The surface this nanobody covers is a mostly helical patch of an acyl carrier protein from Sorangiineae bacterium MSr11954, where aliphatic side chains lie among polar and acidic ones. Every structure and binding effect described here comes from computation, and none has been measured.

The target sequence: MASENDILSVVREIVRGTLKGDMLEDDADIFDAGATSLTVVDLQLQLEERLNRRAPTHRLMASPSIQGWATIYSSAQAGPAT

The starting nanobody (VHH): EVQLVESGGGLVQAGGSLGLSCSASGLNVENAIWGWYRQAPGKQREFVARIYLTGSTYYADTVKGRFTISRDNAKNTVYLQMNSLKPEDTAVYYCSSVGGNLEDYWGQGTLVTVSS

Structure prediction before any mutation:
Amino acid sequence: MASENDILSVVREIVRGTLKGDMLEDDADIFDAGATSLTVVDLQLQLEERLNRRAPTHRLMASPSIQGWATIYSSAQAGPAT
Amino acid sequence: EVQLVESGGGLVQAGGSLGLSCSASGLNVENAIWGWYRQAPGKQREFVARIYLTGSTYYADTVKGRFTISRDNAKNTVYLQMNSLKPEDTAVYYCSSVGGNLEDYWGQGTLVTVSS
Repeated sequence: MASENDILSVVREIVRGTLKGDMLEDDADIFDAGATSLTVVDLQLQLEERLNRRAPTHRLMASPSIQGWATIYSSAQAGPAT
Repeated sequence: EVQLVESGGGLVQAGGSLGLSCSASGLNVENAIWGWYRQAPGKQREFVARIYLTGSTYYADTVKGRFTISRDNAKNTVYLQMNSLKPEDTAVYYCSSVGGNLEDYWGQGTLVTVSS
């Protein structure tokens, strides 16, 4: 069971690791930090596997920050297998 | 034009090892997300392994600890090393990619048969 703080920590780890941005602020726009559409899909897949939760790609692109994604994933239903 | 060609399939005894290759053309291996999938006769295709843009990997529980996905950017090739093979690993193995245009690409598959 993941809390909002646990989810935020996971999102921060994965986003900063992928973008090589140790100093990326939680509210910074990841596209400004060098993310592309492929980057979003890559991160989405990593986060789904790590969090066992899914989020629509269009929501992730509309709130493109560590904090925005943490909020999205905190409200997402944990998915059993499909 | 993007093309993926799998190779390395064949017949192997249970407990044995086999290495699969996926040669890519039309895209650079380091600029795509790569996966291996397999389909046994009469079954749905299932996920086997993925390697992300960063080089981080993820595996299906059924293969974890036995299979290893890797890539060689210089050879523009993705690999699946399969160890401790079981008869239930018998399947056609496919490599797949998602590139910068977000299109899915698939190879034609290579057959792996594991005999007991």

Numbering runs sequentially along each chain, without an antibody scheme. All replacements are in the binder, and each variant is built on and compared with the best design so far. At first that is the starting nanobody, which has no reliably modelled position on the target.

R50F, in CDR2, is predicted to destabilize the complex. It exchanges a long, positive side chain for a rigid aromatic ring. Neither version docks convincingly, so the loss cannot be traced to a contact.

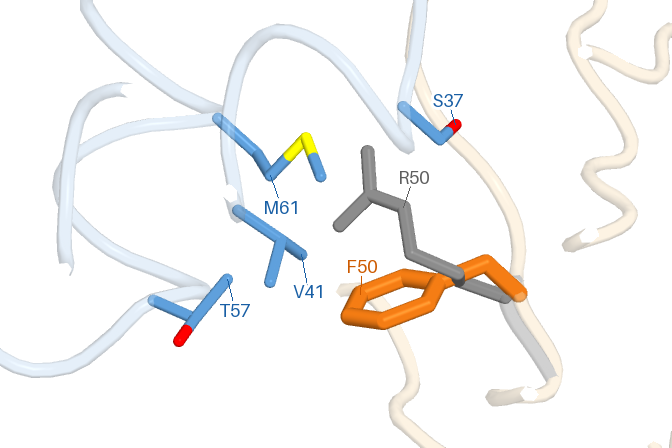
R50F near target S37, V41, T57 and M61, with the old binder laid onto the new pose, the old side chain gray, the new one orange and target residues blue. Each close-up shows one of several predicted models, with close polar atoms joined by dashes; the description keeps to bonds found in a majority of the models.

With L53H, also in CDR2, computed binding goes down. Histidine is flatter and more polar than leucine, which could matter if the position needs a greasy side chain, but the placement is too uncertain to tell.

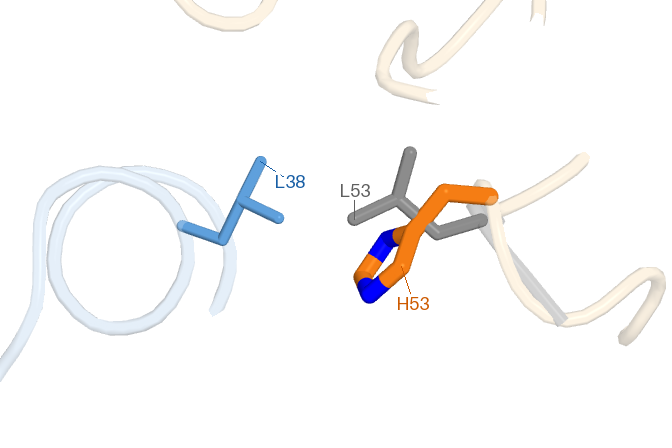
L53H near target L38, with the old binder superimposed on the new pose.

L53R/G100Y scores below the starting design. It puts a positive charge into CDR2 and a large ring in place of a flexible CDR3 glycine. With no dependable pose, either replacement could be responsible.

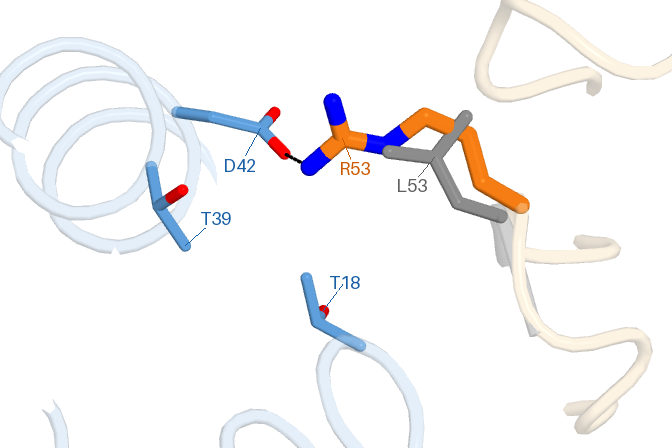
L53R near target T18, T39 and D42, with the old binder overlaid on the new pose.

T54G/G99P leaves computed binding about where it was. Glycine should loosen CDR2 and proline should stiffen CDR3. Both may be harmless or they may cancel, and the binder still has no settled position.

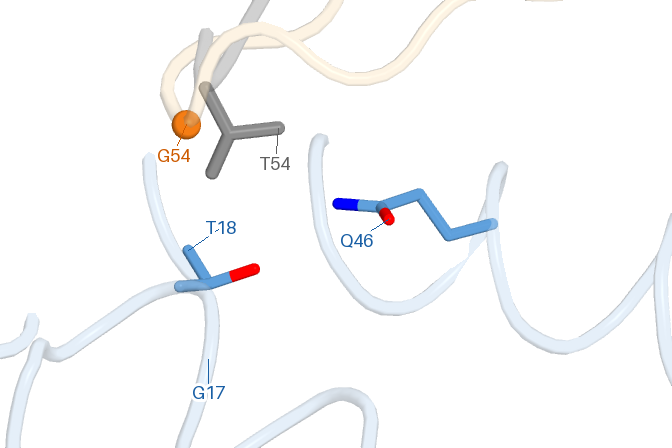
T54G with target G17, T18 and Q46.

For R50M the predicted effect is negative. Methionine keeps much of arginine's length and flexibility but drops the charge. Two uncharged side chains have now fallen short here, which suggests that arginine's charged tip is useful, though no trustworthy contact shows how.

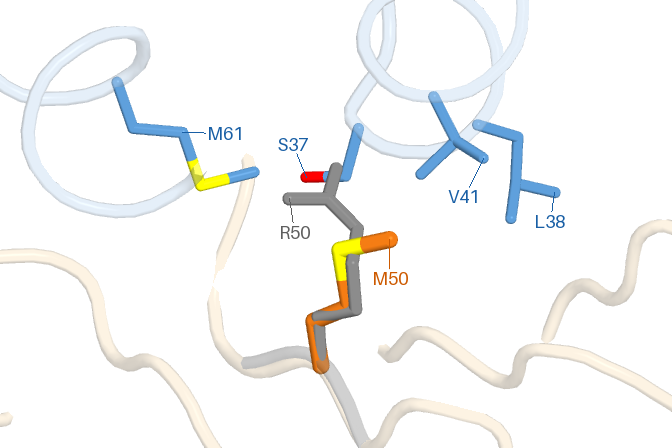
R50M near target S37, L38, V41 and M61, with the old binder laid onto the new pose.

I33Y/Y58L is computed to be unfavorable. CDR1 gains an aromatic ring in place of a branched aliphatic side chain, while CDR2 makes roughly the opposite trade. The docking remains ambiguous, and the two effects cannot be separated.

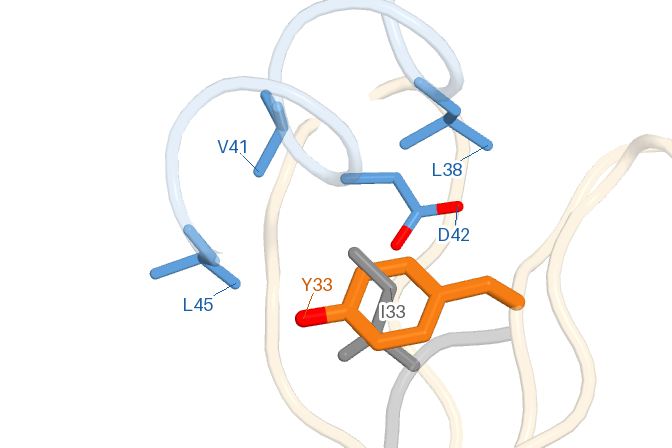
I33Y with target L38, V41, D42 and L45.

Y58F scores about level with the starting design. Only the hydroxyl of this CDR2 tyrosine is removed, so that group seems to matter little while the binder lacks a defined pose.

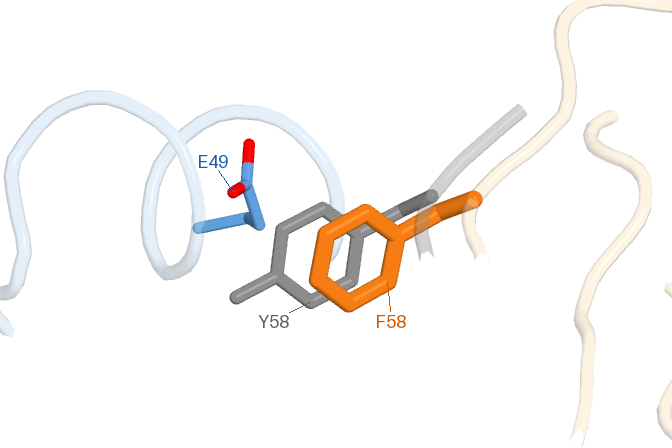
Y58F with target E49.

Computed binding goes down with V98F/G99Y. Two neighboring aromatic rings add considerable bulk to a short CDR3 and might alter its shape, but there is no credible interface against which to check that idea.

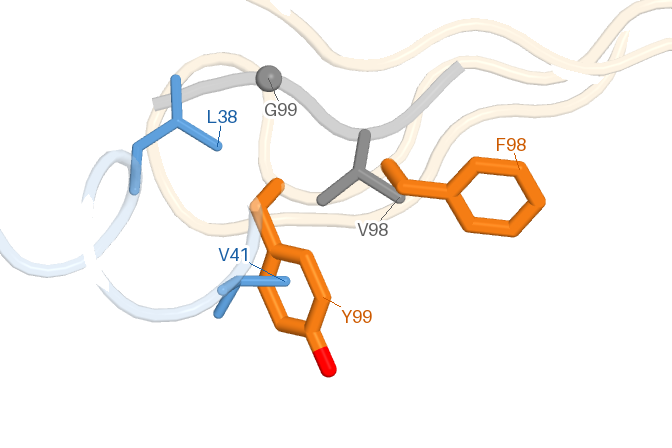
V98F/G99Y with target L38 and V41.

Y52D/Y58F, a pair in CDR2, is predicted to destabilize the complex. Since Y58F alone changes little, suspicion falls on Y52D, which replaces a broad ring with a short, acidic side chain. The pose is again unresolved.

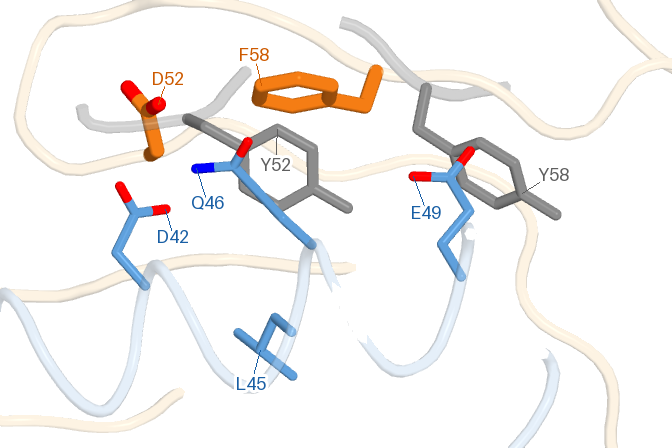
Y52D/Y58F with target D42, L45, Q46 and E49.

A32G, in CDR1, has essentially no predicted effect. Losing the methyl group appears to be tolerated, though it brings no clearer placement. The starting sequence remains the best design so far.

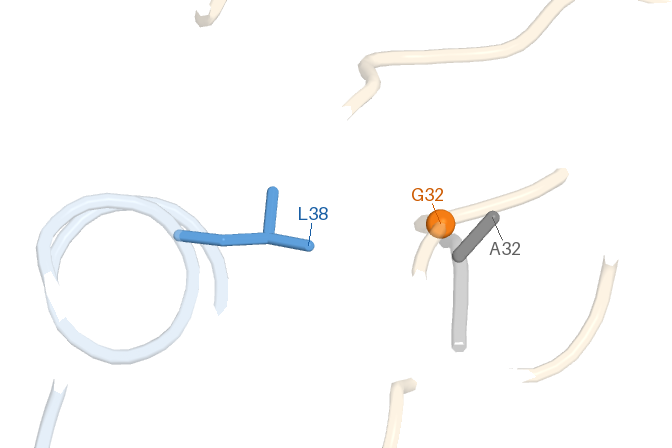
A32G with target L38.

T54L/G100E is predicted to stabilize the complex, and both replacements are carried forward. For the first time the binder takes up a credible pose. In CDR2, L54 rests against target T18 and K20, whose methyl group and long carbon chain offer nonpolar surfaces suited to leucine. In CDR3, E100 only grazes target L38. The contacts make L54 the more tempting explanation, but neither replacement is tested alone.

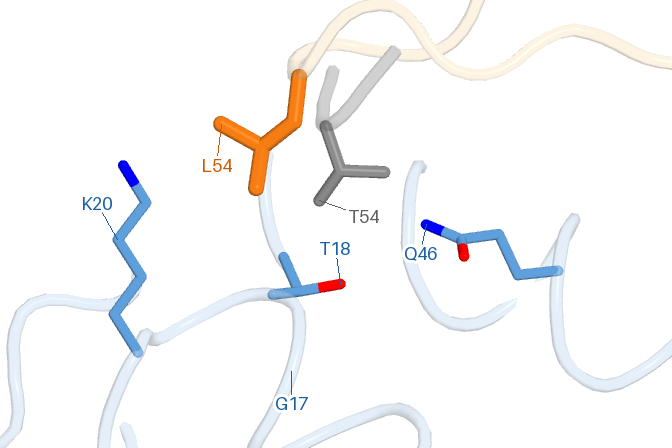
T54L with target G17, T18, K20 and Q46.

Y52S scores below this new best design. The CDR2 tyrosine lies across target D42, L45 and Q46, and with serine in its place the pose becomes uncertain again. A ring can span these residues along the helix, whereas serine is probably too short. The same loss of covering surface would fit the earlier Y52D/Y58F result.

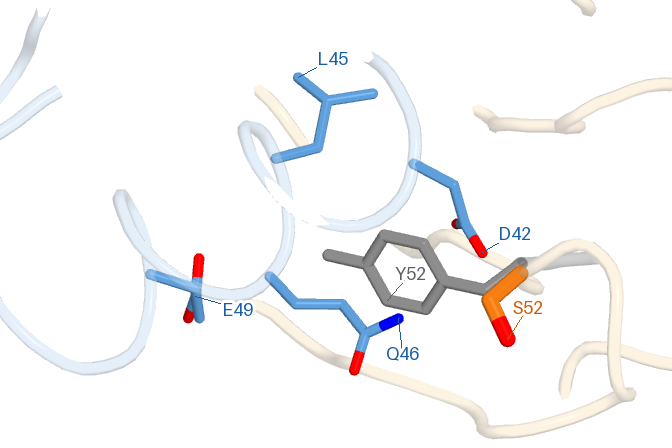
Y52S with target D42, L45, Q46 and E49.

With A32T, computed binding goes down sharply. The alanine makes only a glancing contact with target L38, yet threonine leaves the binder without a reliable placement. So light a contact does not account for the drop, and a branched side chain may instead crowd CDR1 itself.

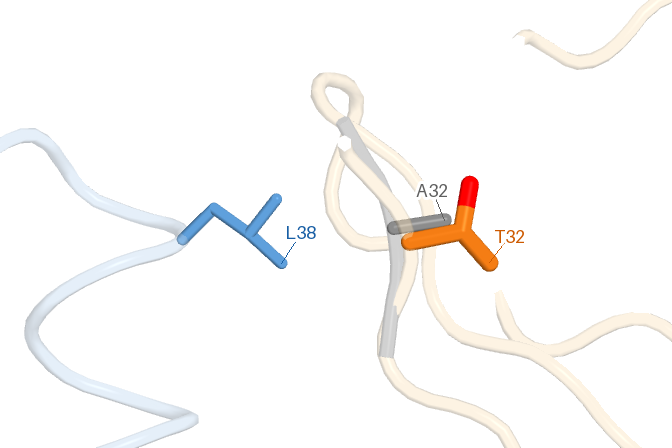
A32T with target L38.

A32L is also computed to be unfavorable, by a smaller margin. Leucine might seem a natural partner for target L38, but the defined pose disappears. Given that glycine is tolerated in the starting design, position 32 probably has room only for something small. Size alone does not explain why threonine fares worse than leucine.

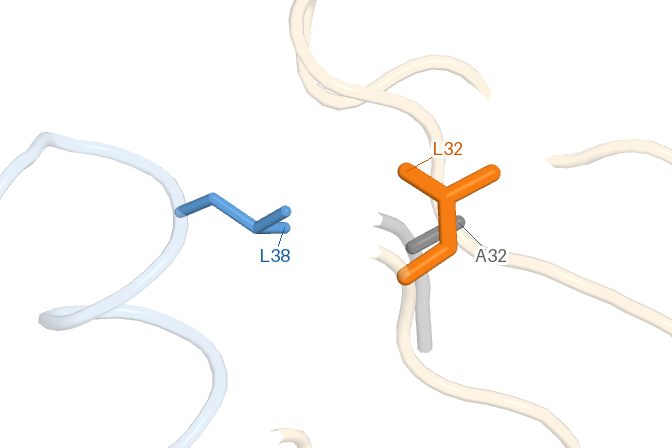
A32L with target L38.

The predicted effect of L53Y/G99E is strongly negative. Before the change, binder L53 nestles against target L38 and D42 and hydrogen bonds to D42 through its backbone, while G99 in CDR3 just brushes L38. Afterward no convincing pose remains. A bulkier residue at 53 could displace that backbone, and glutamate at 99 could restrict CDR3. The blame cannot be divided, although the earlier loss with L53H also points to a preference for leucine.

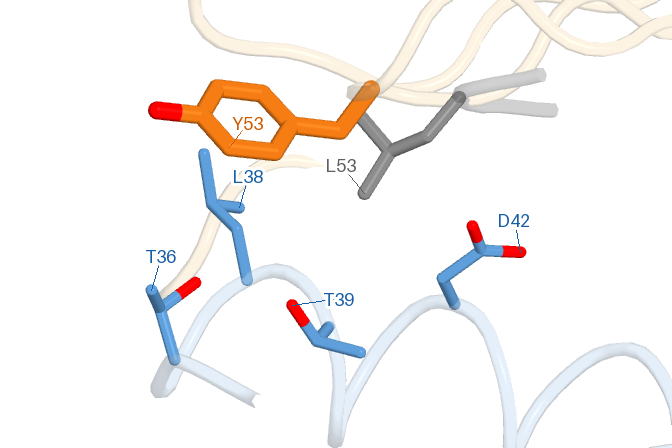
L53Y with target T36, L38, T39 and D42.

Y58D scores far above the best design so far and joins T54L/G100E. The tyrosine sits against target E49, and the aspartate keeps that contact while bringing two negative charges close together. Elsewhere, binder L102 in CDR3 loses its contact with target V41. Both changes would ordinarily count against a design, so the contacts do not explain the gain. Removing the ring may let the binder settle differently, but that is a guess.

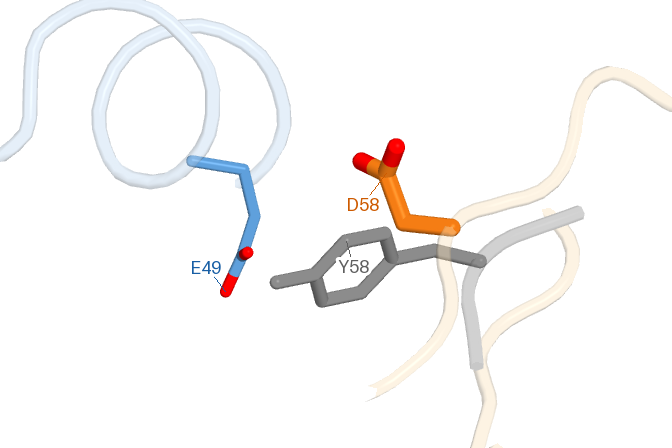
Y58D with target E49.

Computed binding goes up with S56N, and the replacement is kept. The CDR2 serine scarcely reaches target Q46, whereas asparagine forms a hydrogen bond to it. Asparagine is longer and its amide can both donate and accept hydrogen bonds, which plausibly makes it the better partner for this glutamine.

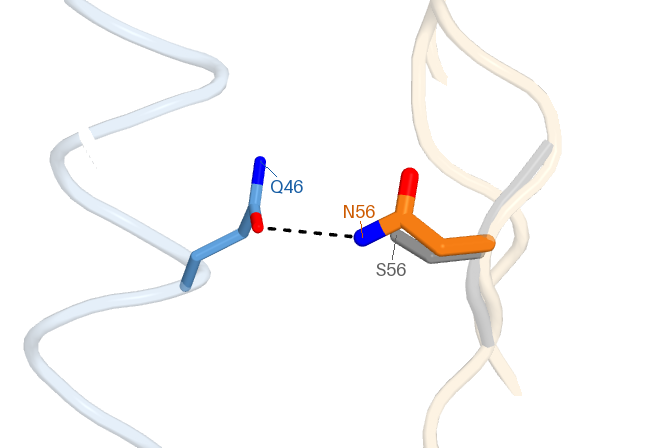
S56N with target Q46.

The best design overall carries T54L/S56N/Y58D/G100E. It scores far above the start, and its interface is predicted with moderate confidence.

Its sequence: EVQLVESGGGLVQAGGSLGLSCSASGLNVENAIWGWYRQAPGKQREFVARIYLLGNTDYADTVKGRFTISRDNAKNTVYLQMNSLKPEDTAVYYCSSVGENLEDYWGQGTLVTVSS

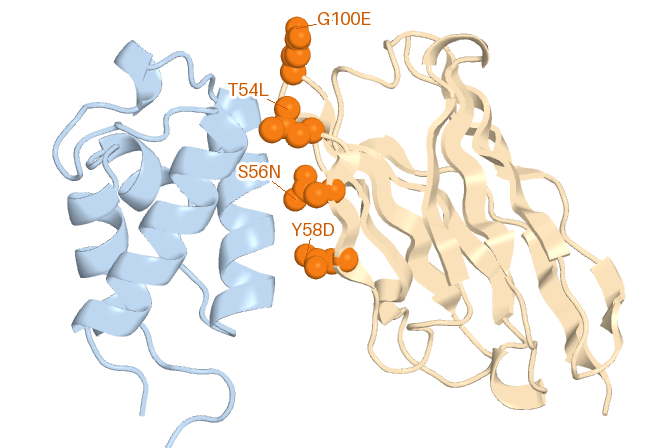
The whole final complex, with the target pale blue, the binder pale orange and side chains that differ from the start as orange spheres.

The predictions favor a binder that covers the target helix from S37 to E49, mainly with CDR2. The center takes nonpolar and aromatic side chains. Binder I33 lies on target L38, V41, D42 and L45, while the ring of Y52 covers D42, L45 and Q46. Binder L53 sits on L38 and D42, with its backbone hydrogen bonded to D42. Binder R50 leans on target L45 and is preferred to phenylalanine or methionine in the starting design. From CDR3, L102 now meets target S37 and L38.

Around that center, the favored residues are an amide at binder position 56 to pair with target Q46 and a leucine at 54, which in the final model contacts T18. That leucine is supported only together with E100. Aspartate at 58 brings a large computed gain, but an unexplained one, so it is no general argument for placing acids beside target E49.

The models argue against shrinking binder Y52, enlarging A32, or putting histidine at 53. Arginine or tyrosine at 53, tyrosine at 33 and bulky residues at 98 and 99 also appear in variants with lower computed binding, though only alongside other replacements, so those cautions are weaker.